# Editing a minibinder against FAD synthase

The target was FAD synthase from Rhodobacterales.

Target sequence: MFDLIPTTRCHAAMPCLGASVVTIGAFDGVHAGHQQLITGNVRRAQELGVSSVVCTFDPPPKVFFGRAAQLCPLDEKLARLTALGPDHLVVLPFDEALRELSPAAFMDRLALLRPLEIRVGGDFRFGCKQAGDVTLLAQRFDVDLQTPVRCAAGEVVSSTRIRGLRAAGDLAAAETLLRPMSAPREVRV

Starting binder sequence: LEEKAEEALKFALHALQAIIMFEELAEKRGGLTPSSQDDYNYAIDRFIYFFELYIKLRKEIEKQ

Structure prediction before any mutation:
């Protein structure tokens, strides 16, 4: 009657899975746009009867290069991601070794997840010198691109915008963009 | 019906895992930031919703 307790499993490298639906991103701050992408990934995996996987990086690439301050610490990021209900979190150390991977080598690692679908933002880049893009990813995988998420004022929700609001001292507006959009209804009677 | 109950339990348990993670964060830091407090409350709301749904579905199954 009681099988393994379903919890989010965290990994430092791509695990070998039977089948999955994967989303990939820096997810710094886990803002409303990230939440929509991840929630859609979880729902899609449920519809297909496969694992949902969220693949992310620590530190975020922009923080590694010193181009941005980190919006939230890793442990807070993982708690926020876990609340969205994925089966697996893959947290890749963003270090010199990962930076030096060819796009092909990165895609070989990604293939270990056996993704049926990969969901990313249209600006996703990977591999050395950012040579990998969505077009290259789509040559090997079934890629679904996220439509930009907009706040109530009609502006795109982004980590850059949240950082700008914090820098300007508008902490309430920044927190509004970080809040969950709504409770998803993954199961219906 | 059985499948729906299992899904409800799955989401309730993911929410519970997140609750535990936020409580550990709060202990480590002496509290939560406002956005983390909102996420913690969200995880609690998800747990309550899905666990109550699970109980409701289990009762319907037992009536069969």
């Amino acid at each position: 009657m009681f099988d393994l307790i379903p919890t989010t499993r965290c990994h430092a490298a791509m695990p070998c899975l039977g089948a999955s639906v994967v989303t990939i991103g820096a997810f710094d701050g886990v803002h409303a746009g990230h939440q929509q992408l991840i929630t859609g990934n979880v729902r899609r995996a449920q519809e297909l009867g496969v694992s949902s996987v969220v693949c992310t990086f620590d530190p975020p690439p922009k923080v590694f290069f010193g181009r941005a301050a980190q919006l939230c610490p890793l442990d807070e990021k993982l708690a926020r991601l876990t609340a969205l209900g994925p089966d697996h979190l893959v947290v890749l150390p963003f270090d010199e070794a990962l930076r030096e991977l060819s796009p092909a080598a990165f895609m070989d690692r990604l293939a270990l997840l056996r993704p049926l679908e990969i969901r990313v933002g249209g600006d996703f880049r990977f591999g050395c010198k950012q040579a990998g893009d969505v077009t290259l990813l789509a040559q090997r995988f079934d890629v679904d691109l996220q439509t930009p998420v907009r706040c109530a004022a009609g502006e795109v929700v982004s980590s850059t915008r949240i950082r700008g609001l914090r820098a300007a001292g508008d902490l309430a507006a920044a927190e509004t963009l970080l809040r969950p959009m709504s409770a998803p209804r993954e199961v219906r009677v | 019906l059985e499948e729906k109950a299992e899904e409800a339990l799955k989401f309730a348990l993911h929410a519970l895992q997140a609750i535990i993670m936020f409580e550990e964060l709060a202990e480590k830091r002496g509290g939560l930031t406002p956005s983390s407090q909102d996420d913690y409350n969200y995880a609690i709301d998800r747990f309550i919703y899905f666990f109550e749904l699970y109980i409701k579905l289990r009762k319907e199954i037992e009536k069969q």

All structures and binding changes described here were predicted by computer rather than measured in the laboratory.

## p.Phe22Glu

When p.Phe22Glu was made, binding was predicted to be poorer than that of the starting design. In the binder's first helix, Phe22 had rested against target Ala79 and Arg80. The mutant could not be placed reliably, but the result suggested that a negative charge near the arginine did not compensate for losing the ring's packing surface. Phe22 was retained.

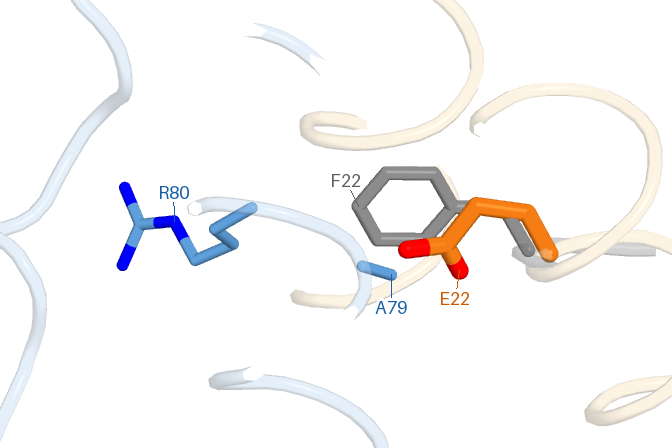
The p.Phe22Glu edit, with the old side chain in gray, the new one in orange, and target Ala79 and Arg80 in blue. Here and below, any dashes link polar atoms that lie close in one sampled model; the text counts only contacts that most of the models share.

## p.Pro34Val, p.Tyr42Phe and p.Leu57Phe

Carrying p.Pro34Val, p.Tyr42Phe and p.Leu57Phe in its second helix, the binder was about unchanged in predicted binding. Binder Phe42 kept the tyrosine's contact with target Pro180 but lost Pro184 and, lacking a hydroxyl, the hydrogen bond to the Ser182 backbone. Binder position 34 grazed target Arg179 instead of Glu175, while position 57 stayed against target Val189. A new hydrogen bond from binder Ser36 to target Arg80 may have offset the losses. These edits were not kept.

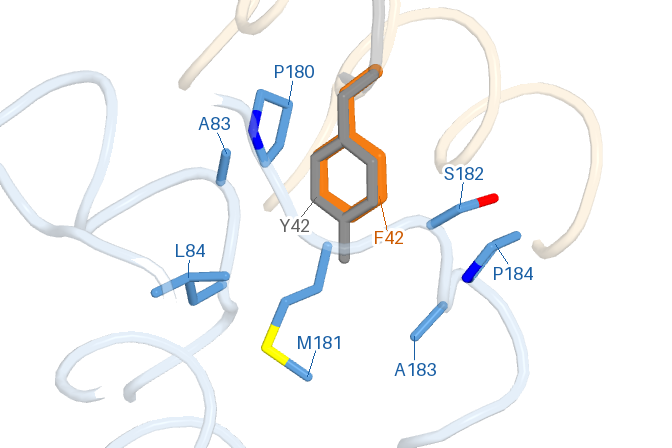
The p.Tyr42Phe edit, with target residues including Pro180, Ser182 and Pro184.

## p.Lys10Arg

Following p.Lys10Arg, the binder was predicted to bind about as strongly as before. Lys10, in its first helix, had lain against target Pro6 and formed a salt bridge with Asp87. Arginine preserved the positive charge, a plausible reason for the tolerance, although the mutant's placement was too uncertain to confirm the bridge. The starting design remained the best so far.

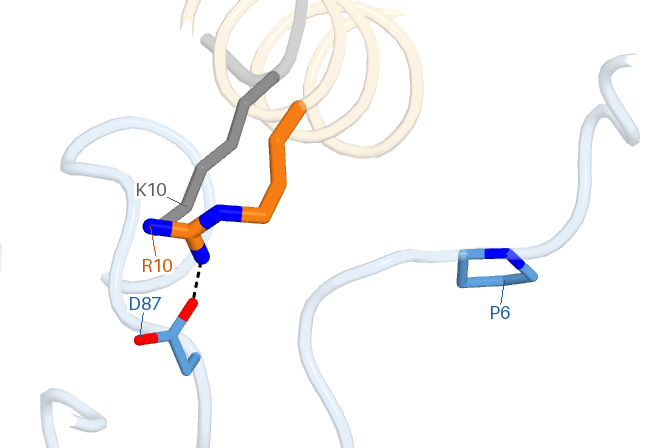
The p.Lys10Arg edit beside target Pro6 and Asp87.

## p.Leu25Ile

In silico, p.Leu25Ile raised affinity for the target. At this position in the binder's first helix, both side chains packed against target Asp75 and Glu76, so the contacts did not explain the gain. Branching closer to the backbone may have given a better fit. The mutant became the best design so far.

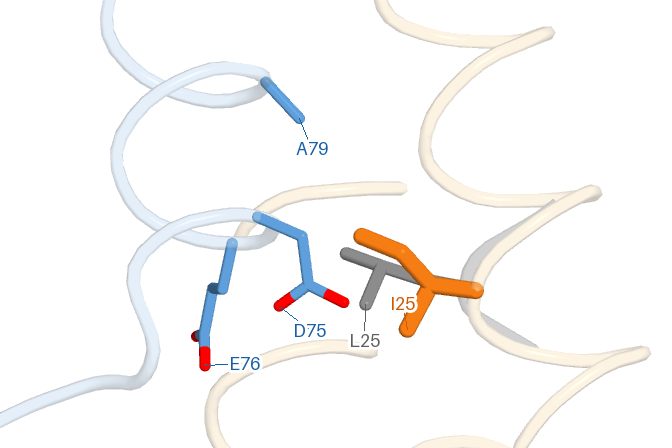
The p.Leu25Ile edit beside target Asp75, Glu76 and Ala79.

## p.Lys28Tyr, p.Ser35Asp and p.Leu53Glu

With p.Lys28Tyr, p.Ser35Asp and p.Leu53Glu, predicted engagement faded relative to the best design so far. Binder Lys28 had formed a salt bridge with target Asp75, whereas uncharged Tyr28 found no lasting partner. Binder position 35 exchanged marginal contacts with target Glu175 and Leu178 for a light touch on Arg80. Neither side chain at binder position 53 met the target consistently. The lost bridge was a plausible cause, but it was not tested alone. All three edits were discarded.

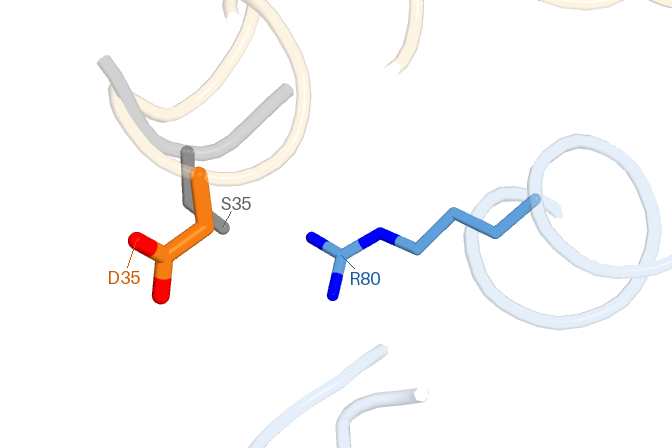
The p.Ser35Asp edit near target Arg80, with the old binder superimposed on the new pose.

## p.Met21Phe

The sequence containing p.Met21Phe was predicted to bind far more loosely. In the binder's first helix, Met21 had nestled against Leu78, Ala79 and Thr82 of a target helix. No dependable pose emerged for the mutant, but a rigid ring may have been unable to fit where flexible methionine did. Met21 stayed.

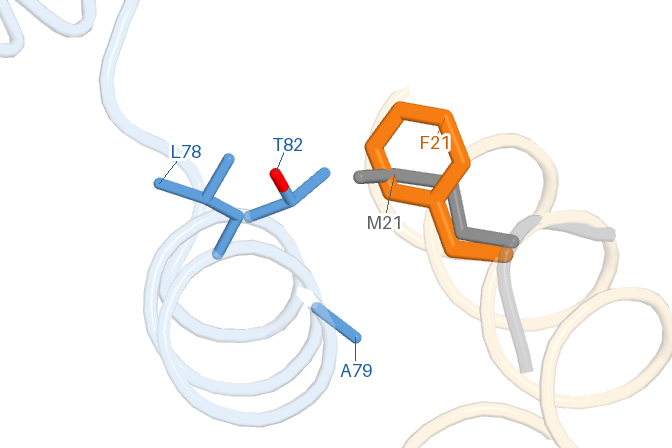
The p.Met21Phe edit beside target Leu78, Ala79 and Thr82.

## p.Glu6Arg, p.Glu7Val and p.Leu57Tyr

When p.Glu6Arg, p.Glu7Val and p.Leu57Tyr were made, binding was predicted to be far better. Binder Val7 kept the glutamate's contact with target Gln46 and also reached Val189, a suitable nonpolar partner. Binder Tyr57 brushed the same valine, where Leu57 had made no consistent contact, and position 6 remained without a stable partner.

Elsewhere, binder His14 gained a hydrogen bond to the backbone of target Pro86, while binder Phe11 and Leu13 lost contact with target Gln46 and Ile5, respectively. Packing around target Val189 may have helped, but no single edit could be credited. All three were carried forward with p.Leu25Ile.

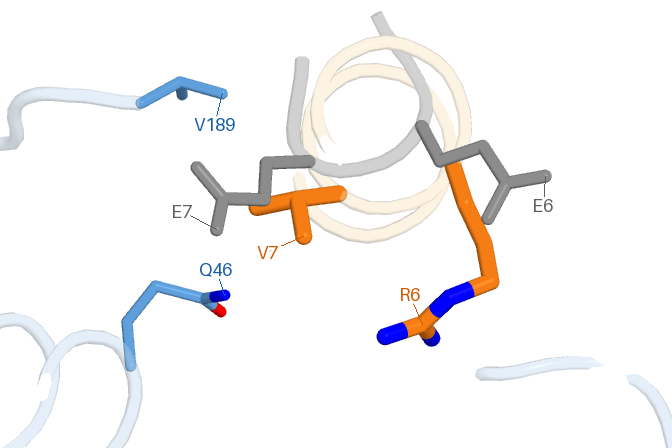
The p.Glu7Val and p.Glu6Arg edits, shown with target Gln46 and Val189.

## p.Ala43Leu

Carrying p.Ala43Leu, the binder was impaired in predicted binding relative to the best design so far. Ala43, in its second helix, had only grazed target Ala83, whereas leucine pressed against Ala83 and Met181. However, binder Ala18 lost its packing against target Thr82, and binder Phe22 and Asp39 lost theirs against target Arg80. The added bulk may have wedged neighboring surfaces apart. The edit was dropped.

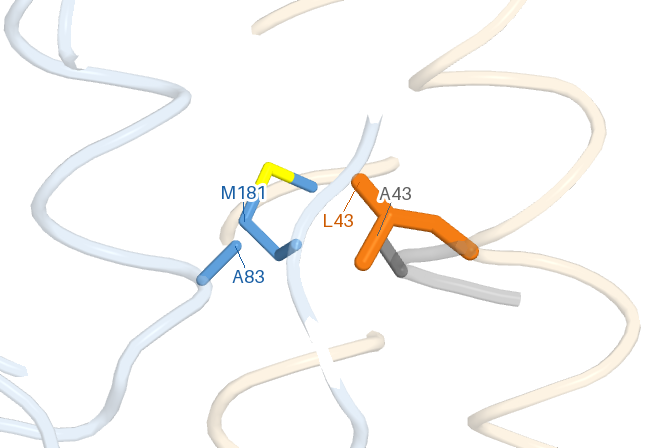
The p.Ala43Leu edit beside target Ala83 and Met181.

## p.Phe11Ile, p.Ile25Trp and p.Arg29Tyr

Following p.Phe11Ile, p.Ile25Trp and p.Arg29Tyr, the binder was expected to bind far more weakly. Its Phe11 had contacted target Val42, Val187 and Val189. Its Ile25 had packed against target Asp75 and Glu76, while its Arg29 formed salt bridges with both and lay against target Pro73. The mutant's pose was unreliable, leaving the lost ring, added bulk and missing charge all as possible causes. None of the edits was kept.

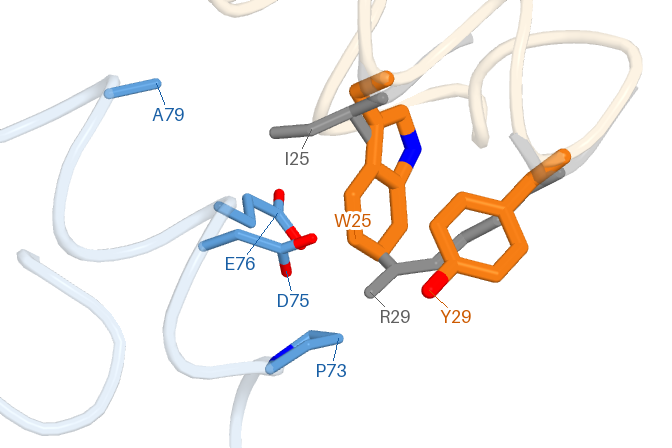
The p.Ile25Trp and p.Arg29Tyr edits, with target Pro73, Asp75, Glu76 and Ala79.

## p.Lys10His, p.Ile25Asn and p.Leu53Pro

In silico, p.Lys10His, p.Ile25Asn and p.Leu53Pro lowered affinity greatly. Binder His10 gave up target Pro6 and the Asp87 salt bridge for a hydrogen bond to the Gly85 backbone. Binder Asn25 stayed against target Asp75 and hydrogen-bonded to its backbone, but lost Glu76. Binder Pro53 lost the leucine's contact with target Val189 and may have distorted the second helix, since proline lacks a backbone amide hydrogen.

Binder Lys28 also lost its bridge to target Asp75, while binder Tyr42 gained a hydrogen bond to the backbone of target Met181. The new hydrogen bonds apparently could not offset the losses, and the edits were discarded.

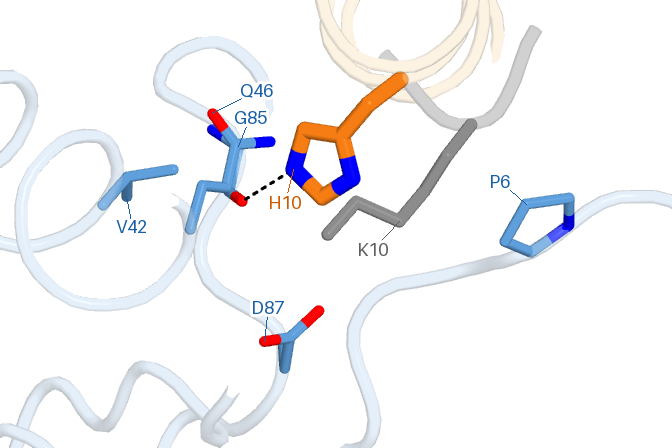
The p.Lys10His edit, with target residues including Pro6, Gly85 and Asp87.

## p.Lys10Thr, p.Phe22Tyr and p.Asp38Arg

With p.Lys10Thr, p.Phe22Tyr and p.Asp38Arg, modeled engagement faded sharply. Binder Thr10, short and neutral, lost the bridge to target Asp87 and only skimmed Pro6 and Gln46. Binder Tyr22 kept target Ala79 but lost Arg80. Binder Arg38 formed a salt bridge with target Glu175, yet placed positive charge against Arg179, where aspartate had been complementary. Binder Ser35 and Ser36 also lost hydrogen bonds to target Arg80, and Ser35 lost those to target Glu175. These effects could not be separated, and no edit was retained.

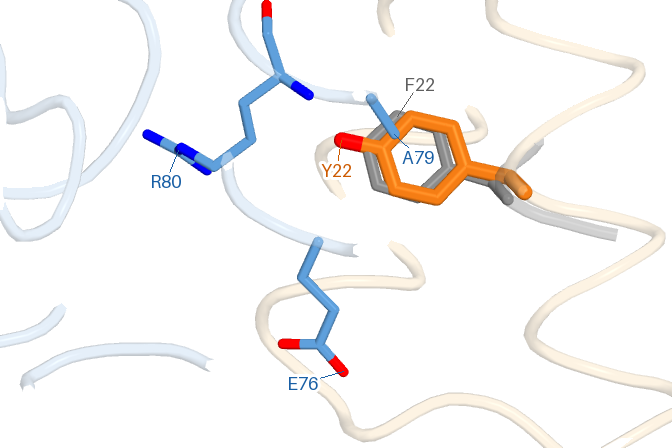
The p.Phe22Tyr edit beside target Glu76, Ala79 and Arg80.

## p.Ala8Ile, p.Phe11Leu and p.Tyr42His

The sequence containing p.Ala8Ile, p.Phe11Leu and p.Tyr42His was computed to bind far more loosely. Binder Ile8 packed against target Val187 and Val189, where alanine had hardly reached Val189. Binder Leu11, however, replaced phenylalanine's packing on the target valines with glancing contacts at Val42, Gln46 and Val187. Binder position 42 remained against target Pro180. Both mutants lacking Phe11 thus fared badly, suggesting that its ring mattered, although neither isolated it. The edits were dropped.

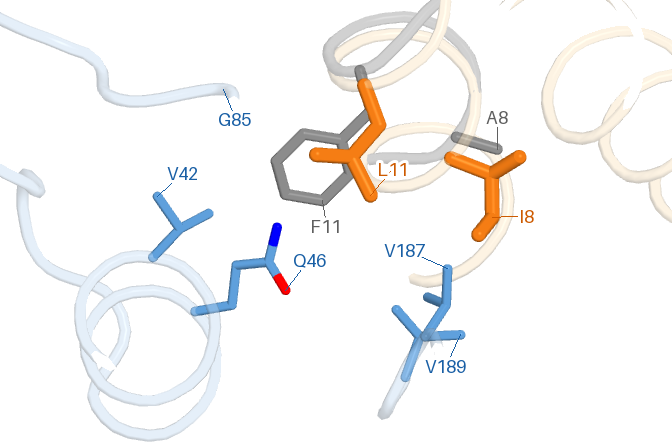
The p.Phe11Leu and p.Ala8Ile edits, with target residues including Val42, Val187 and Val189.

## p.Ser35Ala

When p.Ser35Ala was made, binding was predicted to be poorer. In the best design so far, binder Ser35 hydrogen-bonded to target Arg80 and Glu175, engaging the latter through its backbone too, and rested against Leu178. Alanine only brushed the two charged residues. The missing hydroxyl probably outweighed a new contact between binder Tyr42 and target Ala83. Ser35 was retained.

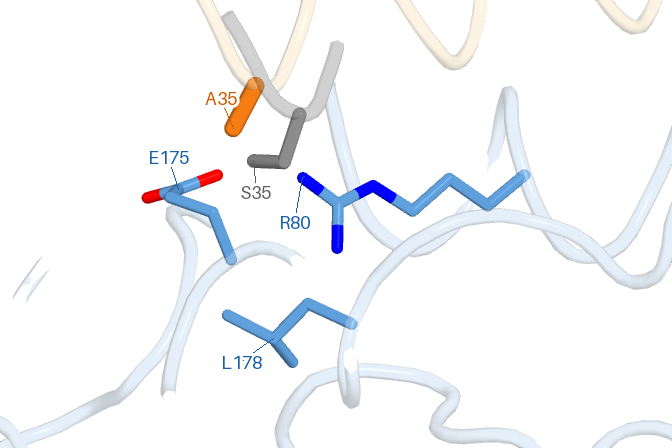
The p.Ser35Ala edit beside target Arg80, Glu175 and Leu178.

## p.Asp39Trp

Carrying p.Asp39Trp, the binder was greatly improved in predicted binding. Asp39, in its second helix, had touched target Arg80 and Pro180 and formed a salt bridge with the arginine. Tryptophan gave up the bridge but kept both neighbors, reached target Val30, Gln35, Ala83, Leu84 and Arg179, and hydrogen-bonded to the Leu178 backbone. Its indole appeared to fill a largely nonpolar pocket while satisfying its own NH group.

Binder Asp38 also gained contact with target Pro180, and binder Tyr42 with target Ala83 and Pro184. Binder His14 lost its hydrogen bond to target Pro86, and binder Phe50 its contact with target Val187. The edit was carried forward.

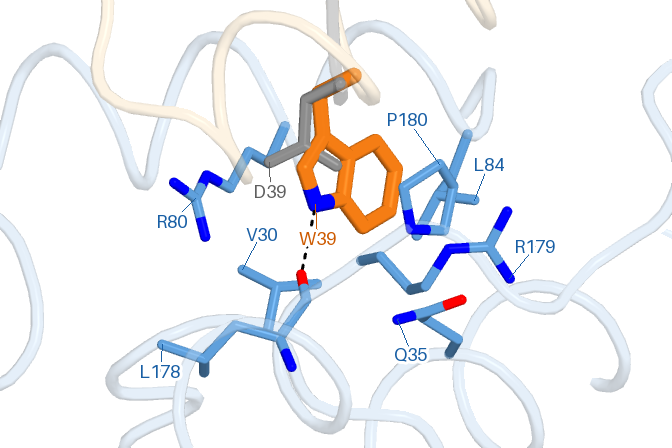
The p.Asp39Trp edit among target Val30, Gln35, Arg80, Leu84, Leu178, Arg179 and Pro180.

## p.Pro34Arg

Following p.Pro34Arg, the binder was predicted to bind about as strongly as the best design so far. Binder Pro34 had scarcely met target Glu175, and its replacement lay near the like-charged target Arg179. Binder Phe11 and Phe50 lost contact with target Val189. The contacts did not explain why this was tolerated, though the position's peripheral location may have helped. The edit was not kept.

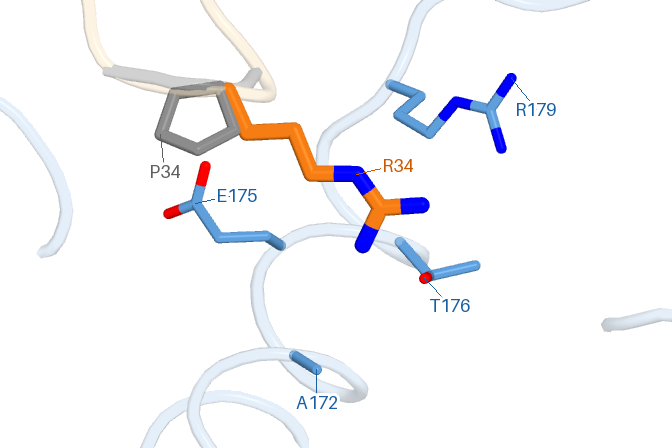
The p.Pro34Arg edit, with target Ala172, Glu175, Thr176 and Arg179.

## The final design and what the predictions favored

The best design overall combined p.Glu6Arg, p.Glu7Val, p.Leu25Ile, p.Asp39Trp and p.Leu57Tyr. It was predicted to bind far better than the starting design, with a confidently modeled interface.

Final binder sequence: LEEKARVALKFALHALQAIIMFEEIAEKRGGLTPSSQDWYNYAIDRFIYFFELYIKYRKEIEKQ

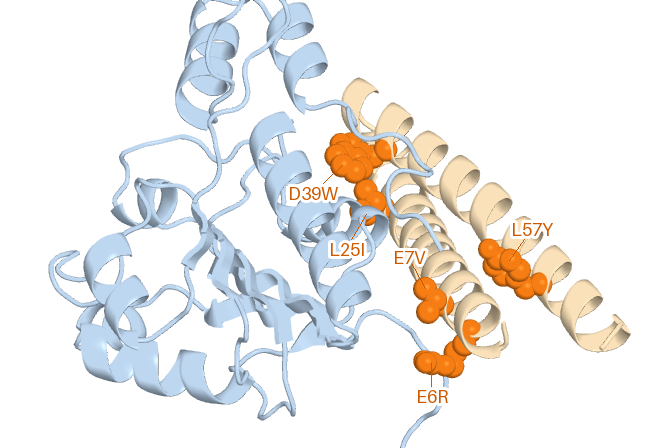
The final complex, with the target in pale blue, the binder in pale orange, and side chains that differ from the start as orange spheres.

Among single edits, the predictions most favored tryptophan at binder position 39, filling the space around target Val30, Leu84 and Pro180. Along the target helix bearing Asp75 to Thr82, they favored binder Ile25 over leucine, flexible Met21 over phenylalanine, and aromatic Phe22 over glutamate. They also favored a small hydrogen-bonding serine at binder position 35.

Less certainly, because these edits came in groups, they favored binder Phe11 and Val7 against the target's valines, together with complementary charges: positive at binder position 10 for target Asp87, positive at binder positions 28 and 29 near target Asp75 and Glu76, and negative at binder position 38 for target Arg179. They weighed against extra bulk at binder positions 21 and 43, and probably against proline at position 53. New contacts tended not to help when they came at the cost of established packing, unless they supplied as much surface as Trp39 did.